# Designing a minibinder for ribosome hibernation promoting factor

The target is ribosome hibernation promoting factor from Spirochaetia.

Target sequence: METSYHFQNIDSSDALKEYADKVVDKLSSHFSNLQNATVHFKVEKINQIAEITINGDSGQFVAEEKAETMYAALDLVEKKLEKQIKKHKEKNLGKNQRG

Starting binder sequence: MRIRRRLGGYDMLLVRVRGRTVLDISRGGRVYLSAIIARPEEARPKSPEALPVERAGLRVVLTAADSVRLYRRDPAFRELVDEALRRAAQ

This is the structural model for those sequences.
Amino acid sequence: METSYHFQNIDSSDALKEYADKVVDKLSSHFSNLQNATVHFKVEKINQIAEITINGDSGQFVAEEKAETMYAALDLVEKKLEKQIKKHKEKNLGKNQRG
Amino acid sequence: MRIRRRLGGYDMLLVRVRGRTVLDISRGGRVYLSAIIARPEEARPKSPEALPVERAGLRVVLTAADSVRLYRRDPAFRELVDEALRRAAQ
Repeated sequence: METSYHFQNIDSSDALKEYADKVVDKLSSHFSNLQNATVHFKVEKINQIAEITINGDSGQFVAEEKAETMYAALDLVEKKLEKQIKKHKEKNLGKNQRG
Repeated sequence: MRIRRRLGGYDMLLVRVRGRTVLDISRGGRVYLSAIIARPEEARPKSPEALPVERAGLRVVLTAADSVRLYRRDPAFRELVDEALRRAAQ
């Protein structure tokens, strides 16, 4: 599994990368085959914005959230992606259970 | 805990997020430090370029070249880091 990181108006940070890795690792438990992930950290005025894109066999999931810190933004992104993945699984389960 | 301070044009935020103490220092729309303050045994530098800063029994590791340079050369940046460590220990 490969995770790439991009930083805009914020210096790269081992602490941020480690935190994002934990988020991606937790989300990866919901996939049978995760191909890669991309994490963007952006600062616009007072907002710190985190975006995670996850690509896997079941498709692409993208979420972006803003907060006062990147760590809080990452927490929100995690929750948003978990919801998207759950909805996708429920949709595919209903589709496969026609009968 | 949530503490904000401005000094020398820098804006410092010290805040607790999910049980971690986060230190952010920014200036002019750019974040120069986004790090976690922890006990020294939990905050170990992972490269020779990293600068561990320890005050009041807590440590933050500066990993970006700009944050290391600013800590060494800019008294305002240094004071904000040092104050954040002292306040986190209270």

All structures and binding effects described here are computed, and none has been measured.

## The central strands

Problem: The first variant changes binder aspartate 24 to tyrosine. Asp24, on strand 3, hydrogen-bonds to target Gln48. What does this edit do?

Solution: It is predicted to be strongly damaging. No reliable bound arrangement emerges, perhaps because the ring is too large for this polar site. The starting design remains the running best.

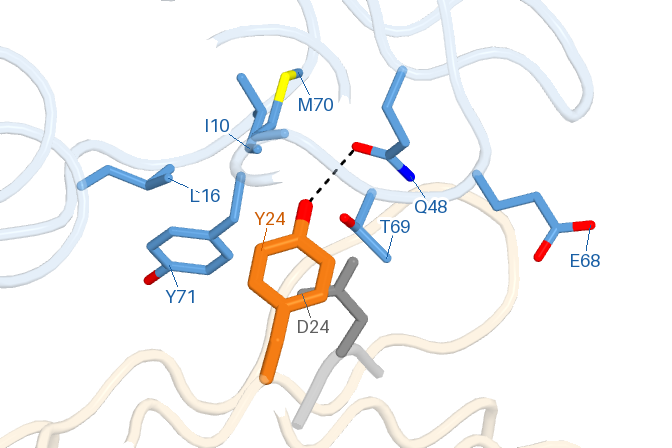
Aspartate 24 (gray) to tyrosine (orange), with target residues including Gln48 and Tyr71 in blue. Dashes in these pictures mark polar contacts in a single prediction; a bond that most other predictions lack is treated as absent in the text.

Problem: Binder Val31, on strand 4, pairs its backbone with target Asn9 and Asp11 and rests against target Ile10 and Val43. How does valine 31 to histidine fare?

Solution: The prediction is severely damaging, with no convincing complex. Valine favors strands and suits nonpolar neighbors, so the larger, more polar histidine probably fits poorly.

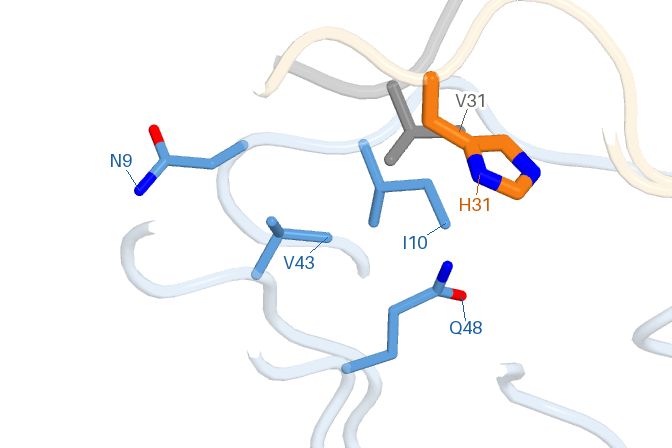
Valine 31 to histidine, near target Asn9, Ile10 and Val43.

Problem: On strand 3, binder Val22 lies against target Thr69 and Tyr71. What follows from valine 22 to methionine?

Solution: This too is predicted to be highly damaging, leaving the binder's placement uncertain. Both residues are hydrophobic, which suggests that valine's compact, branched shape matters.

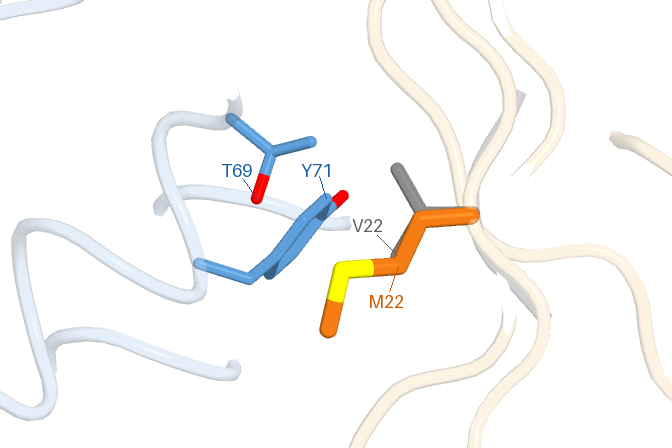
Valine 22 to methionine, beside target Thr69 and Tyr71.

## The loop facing target Asp11

Problem: Binder Ala64 sits in a loop touching target Asp11. What is the effect of alanine 64 to lysine?

Solution: Lysine is predicted to be very damaging, and no dependable complex results. Its charge complements aspartate, but there may be no room for its length.

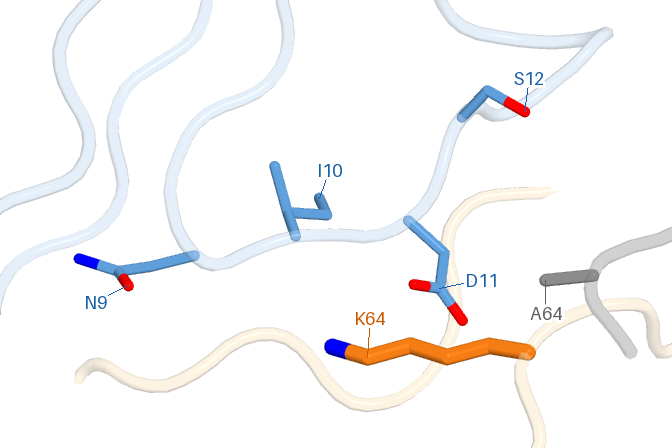
Alanine 64 to lysine, near target Asp11 and Ser12.

Problem: At the same contact with target Asp11, what about alanine 64 to serine?

Solution: Serine is predicted to be strongly advantageous, and this variant becomes the running best. Ser64 keeps the contact and adds a hydrogen bond to Asp11, while binder Lys46 settles against target Glu18. A small hydroxyl group likely reaches the carboxylate without crowding it.

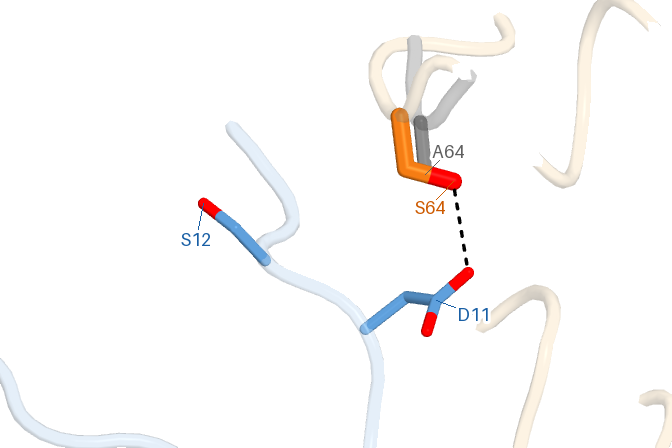
Alanine 64 to serine, beside target Asp11 and Ser12.

## Across the binder's sheet

Problem: Binder Asp24 hydrogen-bonds to target Gln48. With Ser64 in place, how does aspartate 24 to serine compare?

Solution: It is predicted to be strongly damaging. Ser24 still bonds to Gln48, but binder Thr63 loses a hydrogen bond to the backbone of target Asp14. The shorter side chain may shift the binder, though the contacts hardly explain so large an effect.

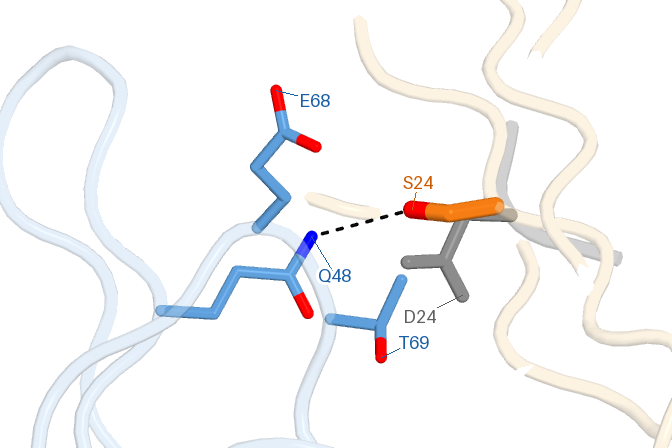
Aspartate 24 to serine, near target Gln48, Glu68 and Thr69.

Problem: One variant combines arginine 20 to isoleucine, tyrosine 32 to glutamate and isoleucine 36 to leucine. Binder Arg20 lies on target Tyr19 near Lys22, Tyr32 grazes target Asp11, and Ile36 meets target Tyr71. What is the net effect?

Solution: Together the edits are predicted to be damaging. Ile20 touches target Tyr19 and Tyr71, Leu36 adds target Ala15, and Glu32 stays peripheral. However, binder Val17 leaves target Tyr71, binder Arg18 loses its salt bridge to target Glu78, and binder Lys46 packs less closely with target Glu18. These losses may outweigh the gains, but no single edit can be blamed.

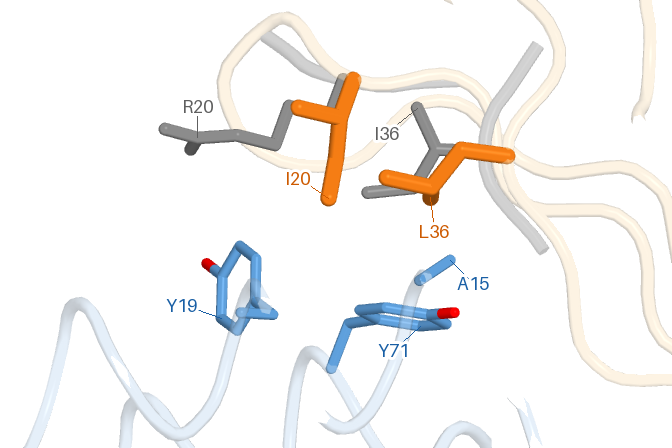
Isoleucine 36 to leucine and arginine 20 to isoleucine, with target Ala15, Tyr19 and Tyr71.

Problem: Binder Arg2, on strand 1, forms a salt bridge with target Glu68. What happens on changing arginine 2 to glutamate?

Solution: The reversal is predicted to be damaging. Two negative charges now sit close together, so repulsion presumably replaces attraction.

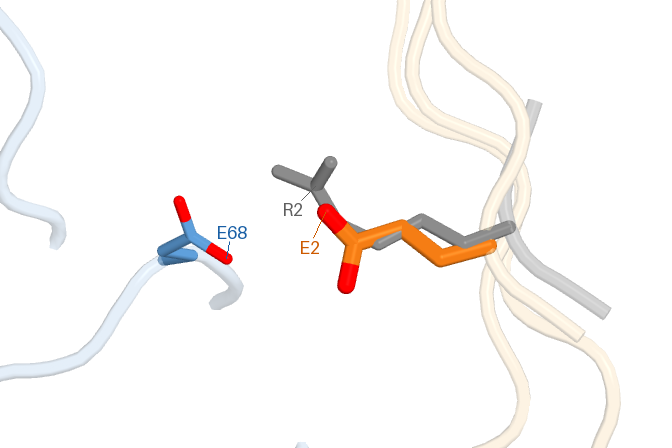
Arginine 2 to glutamate, opposite target Glu68.

Problem: Strand 4 receives arginine 30 to valine, serine 34 to valine and alanine 35 to leucine. Arg30 touches target Asn9 and forms a salt bridge with target Asp11. Ser34 makes backbone hydrogen bonds with target Ser13 and Tyr71 and contacts target Leu16, while Ala35 skims target Ala15 and Tyr71. How does the trio fare?

Solution: It is predicted to be severely damaging, with no credible docking. The missing charge or the added bulk could be responsible, and this variant cannot separate them.

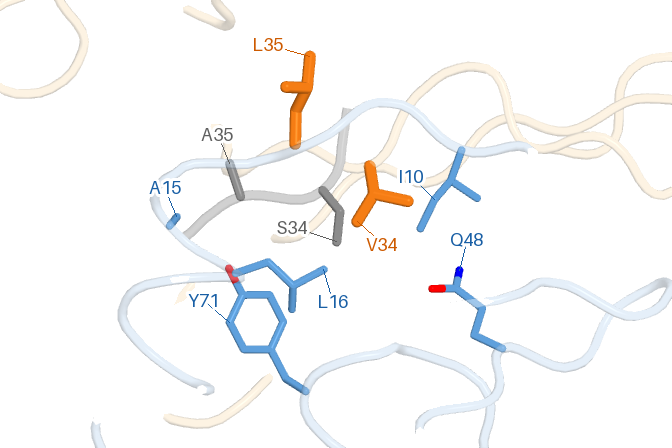
Serine 34 to valine and alanine 35 to leucine, near target Ala15, Leu16 and Tyr71.

Problem: Binder Arg30 contacts target Asn9 and Asp11. What does arginine 30 to alanine do alone?

Solution: The single edit is predicted to be highly damaging, again without a well-defined complex. Arginine's salt bridge and long side chain probably secure the adjacent backbone pairing made by binder Val31.

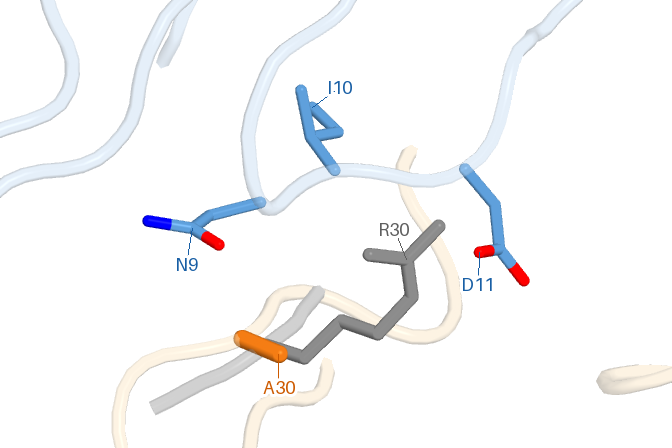
Arginine 30 to alanine, beside target Asn9, Ile10 and Asp11.

Problem: Binder Arg20, on strand 3, rests on target Tyr19 near the positive target Lys22. How does arginine 20 to tyrosine compare?

Solution: Tyrosine is predicted to be advantageous and joins Ser64 in the running best. It keeps the Tyr19 contact and hydrogen-bonds to Lys22, probably trading repulsion for attraction at this target helix. Binder Ser34 also gains a hydrogen bond to target Tyr71, and binder Ile36 reaches target Ala15.

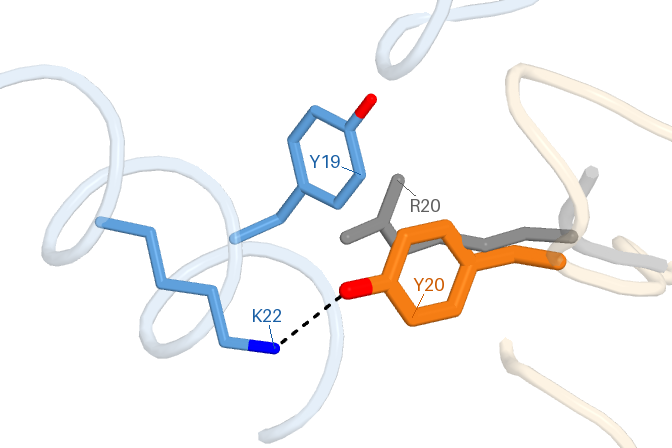
Arginine 20 to tyrosine, with target Tyr19 and Lys22.

Problem: Binder Tyr20 now engages target Tyr19 and Lys22. What follows from tyrosine 20 to proline?

Solution: A strongly damaging effect is predicted. Pro20 touches Tyr19 but loses the bond to Lys22. Binder Val17 parts from target Tyr71, and binder Arg18 moves from target Lys26 and Glu78 toward the like-charged Lys79. Proline lacks a backbone amide hydrogen and may distort the strand and preceding loop.

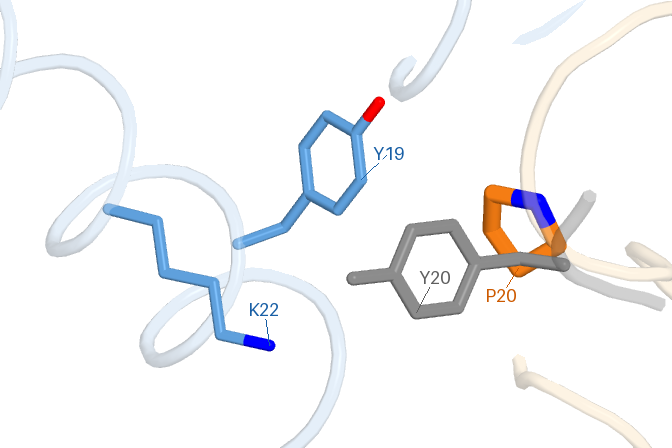
Tyrosine 20 to proline, with target Tyr19 and Lys22.

Problem: Like Arg2, binder Arg4 forms a salt bridge from strand 1 to target Glu68. What does arginine 4 to tyrosine do?

Solution: It is predicted to be tolerated, with essentially no change, and the running best keeps Arg4. Tyr4 makes no lasting target contact, suggesting that this bridge is dispensable while Arg2 remains.

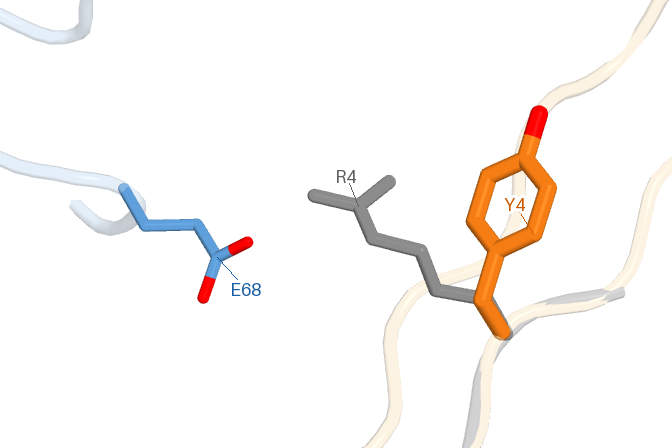
Arginine 4 to tyrosine, near target Glu68.

## The loops and their neighbors

Problem: A variant joins tyrosine 20 to glycine, arginine 30 to lysine and threonine 63 to arginine. Tyr20 engages target Tyr19 and Lys22, and Arg30 meets target Asn9 and Asp11. Loop residue Thr63 touches target Asp14 and hydrogen-bonds to the target backbone there and at Ser12. What results?

Solution: The combination is predicted to be very damaging, and the binder finds no reliable position. Losing the ring, altering the salt bridge or crowding the loop could each contribute.

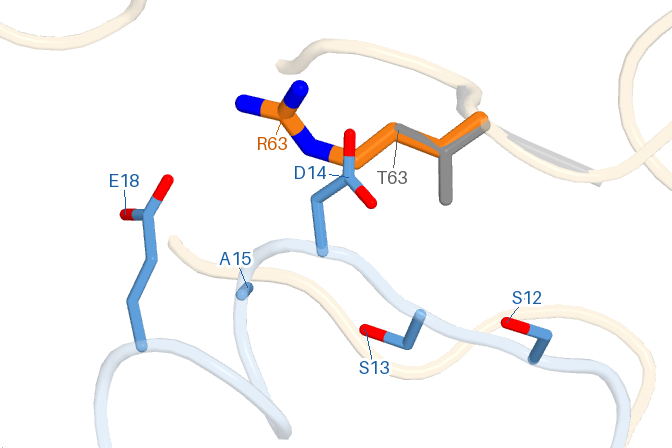
Threonine 63 to arginine, with the variant laid onto the earlier design's pose, near target Ser12, Asp14 and Glu18.

Problem: Consider tyrosine 20 to tryptophan, glycine 29 to asparagine and valine 31 to aspartate. Tyr20 contacts target Tyr19 and Lys22, loop residue Gly29 brushes target Asn9 and Val43, and Val31 pairs with the target backbone while touching Ile10 and Val43. How does this variant fare?

Solution: It is predicted to be severely damaging, yielding no trustworthy complex. A charge against nonpolar Ile10 and Val43 is a plausible cause, consistent with the histidine result, but the other edits may share responsibility.

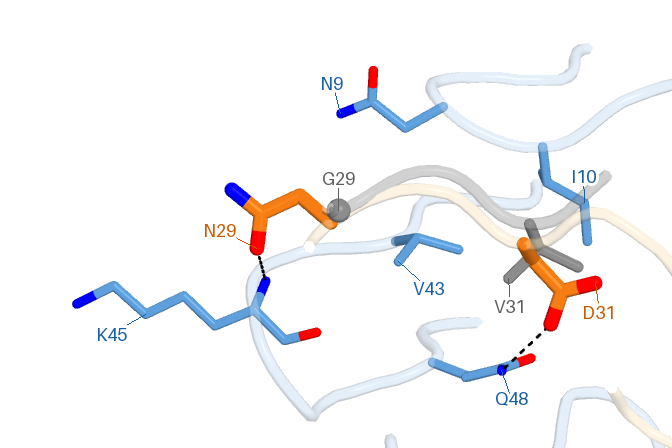
Valine 31 to aspartate and glycine 29 to asparagine, near target Asn9, Ile10 and Val43.

Problem: The edits are arginine 18 to asparagine, aspartate 24 to asparagine and threonine 63 to serine. Loop residue Arg18 forms salt bridges with target Asp75 and Glu78 but lies near target Lys26. Asp24 bonds to target Gln48, and Thr63 to the backbone of target Ser12 and Asp14. What is the net effect?

Solution: The set is predicted to be advantageous, and all three enter the running best. Asn18 gives up the salt bridges and hydrogen-bonds to target Tyr19, Asn24 retains Gln48, and Ser63 holds Asp14 but not Ser12. Binder Lys46 gains contact with Asp14, while the contacts that binder Ser34 and Ile36 gained alongside Tyr20 disappear. Relief of repulsion near Lys26 may help, although no edit's contribution is isolated.

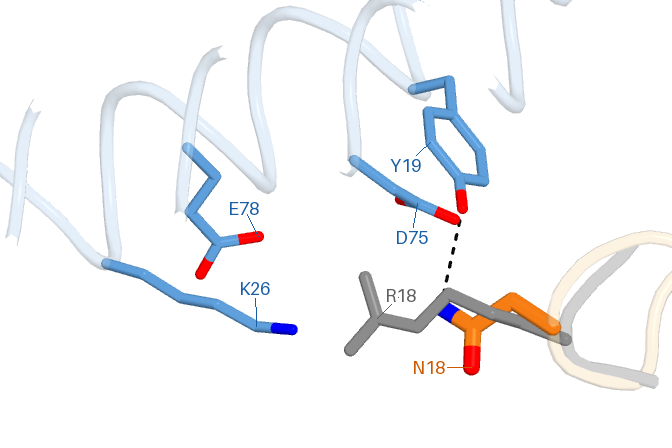
Arginine 18 to asparagine, with target Tyr19, Lys26, Asp75 and Glu78.

Problem: Binder Asp66, on helix 1, sits near the similarly charged target Asp11. What does aspartate 66 to asparagine do?

Solution: The edit is predicted to be tolerated but neutral, so Asp66 stays. Asn66 touches Asp11 and hydrogen-bonds to it. The contacts do not explain why this brings no gain.

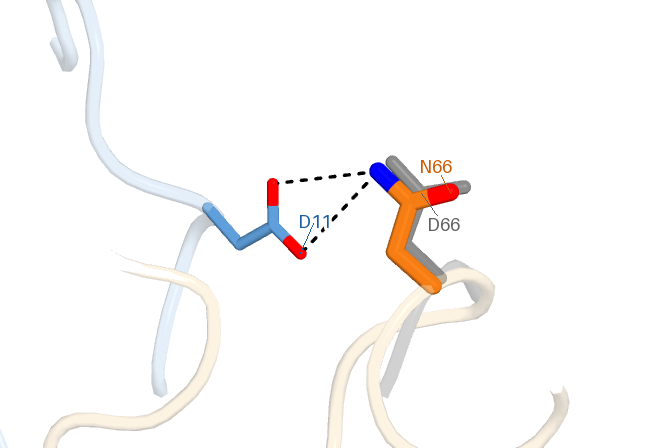
Aspartate 66 to asparagine, beside target Asp11.

Problem: A variant carries tyrosine 32 to lysine, lysine 46 to isoleucine and serine 67 to arginine. Tyr32 and Ser67 lightly touch target Asp11, while loop residue Lys46 contacts target Asp14 and forms a salt bridge with target Glu18. What happens?

Solution: The predicted effect is strongly damaging. Arg67 forms a salt bridge with Asp11 and bonds to the backbone of target Ser12, Lys32 stays marginal, and Ile46 keeps only Asp14. Binder Ser64 loses its hold on Asp11, and binder Tyr20 its bond to target Lys22. The lost interactions probably outweigh the new ones, though the edits cannot be judged separately.

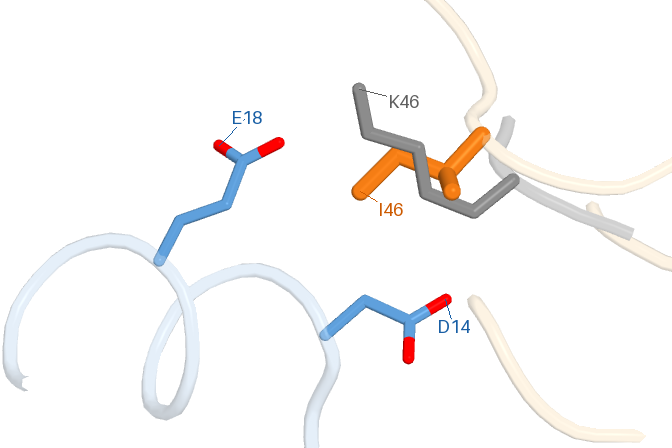
Lysine 46 to isoleucine, with target Asp14 and Glu18.

## The whole interface

The best design overall carries Asn18, Tyr20, Asn24, Ser63 and Ser64. Relative to the start, this combination is predicted to be strongly advantageous, with a confidently modelled interface.

Final binder sequence: MRIRRRLGGYDMLLVRVNGYTVLNISRGGRVYLSAIIARPEEARPKSPEALPVERAGLRVVLSSADSVRLYRRDPAFRELVDEALRRAAQ

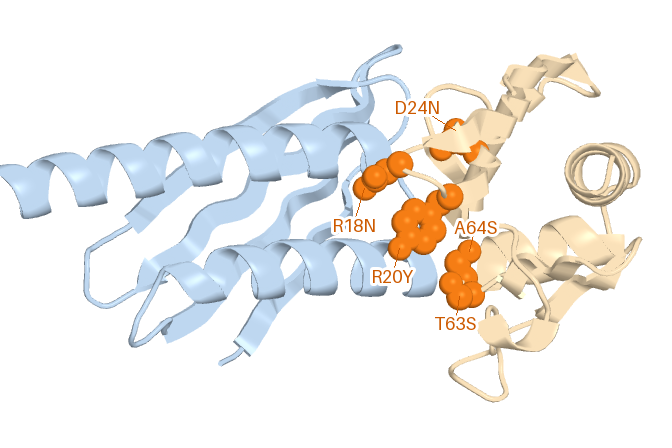
The final complex, with the target pale blue, the binder pale orange and side chains that differ from the start as orange spheres.

Along the target's Asn9 to Asp14 stretch, the predictions favor a binder with arginine at 30, a compact nonpolar valine at 31 and small hydroxyl residues at 63 and 64. Across the sheet, they favor valine at 22, aspartate or asparagine at 24 facing target Gln48, tyrosine at 20 against target Tyr19 and Lys22, and a positive charge at 2 opposite target Glu68. Binder Asn18 and Lys46 have support only from combined edits, while positions 4 and 66 each tolerate the alternative tried.

The predictions argue against larger side chains at binder positions 22, 24, 31 and 64, shortening 24 or 30, proline at 20 and a negative charge at 2.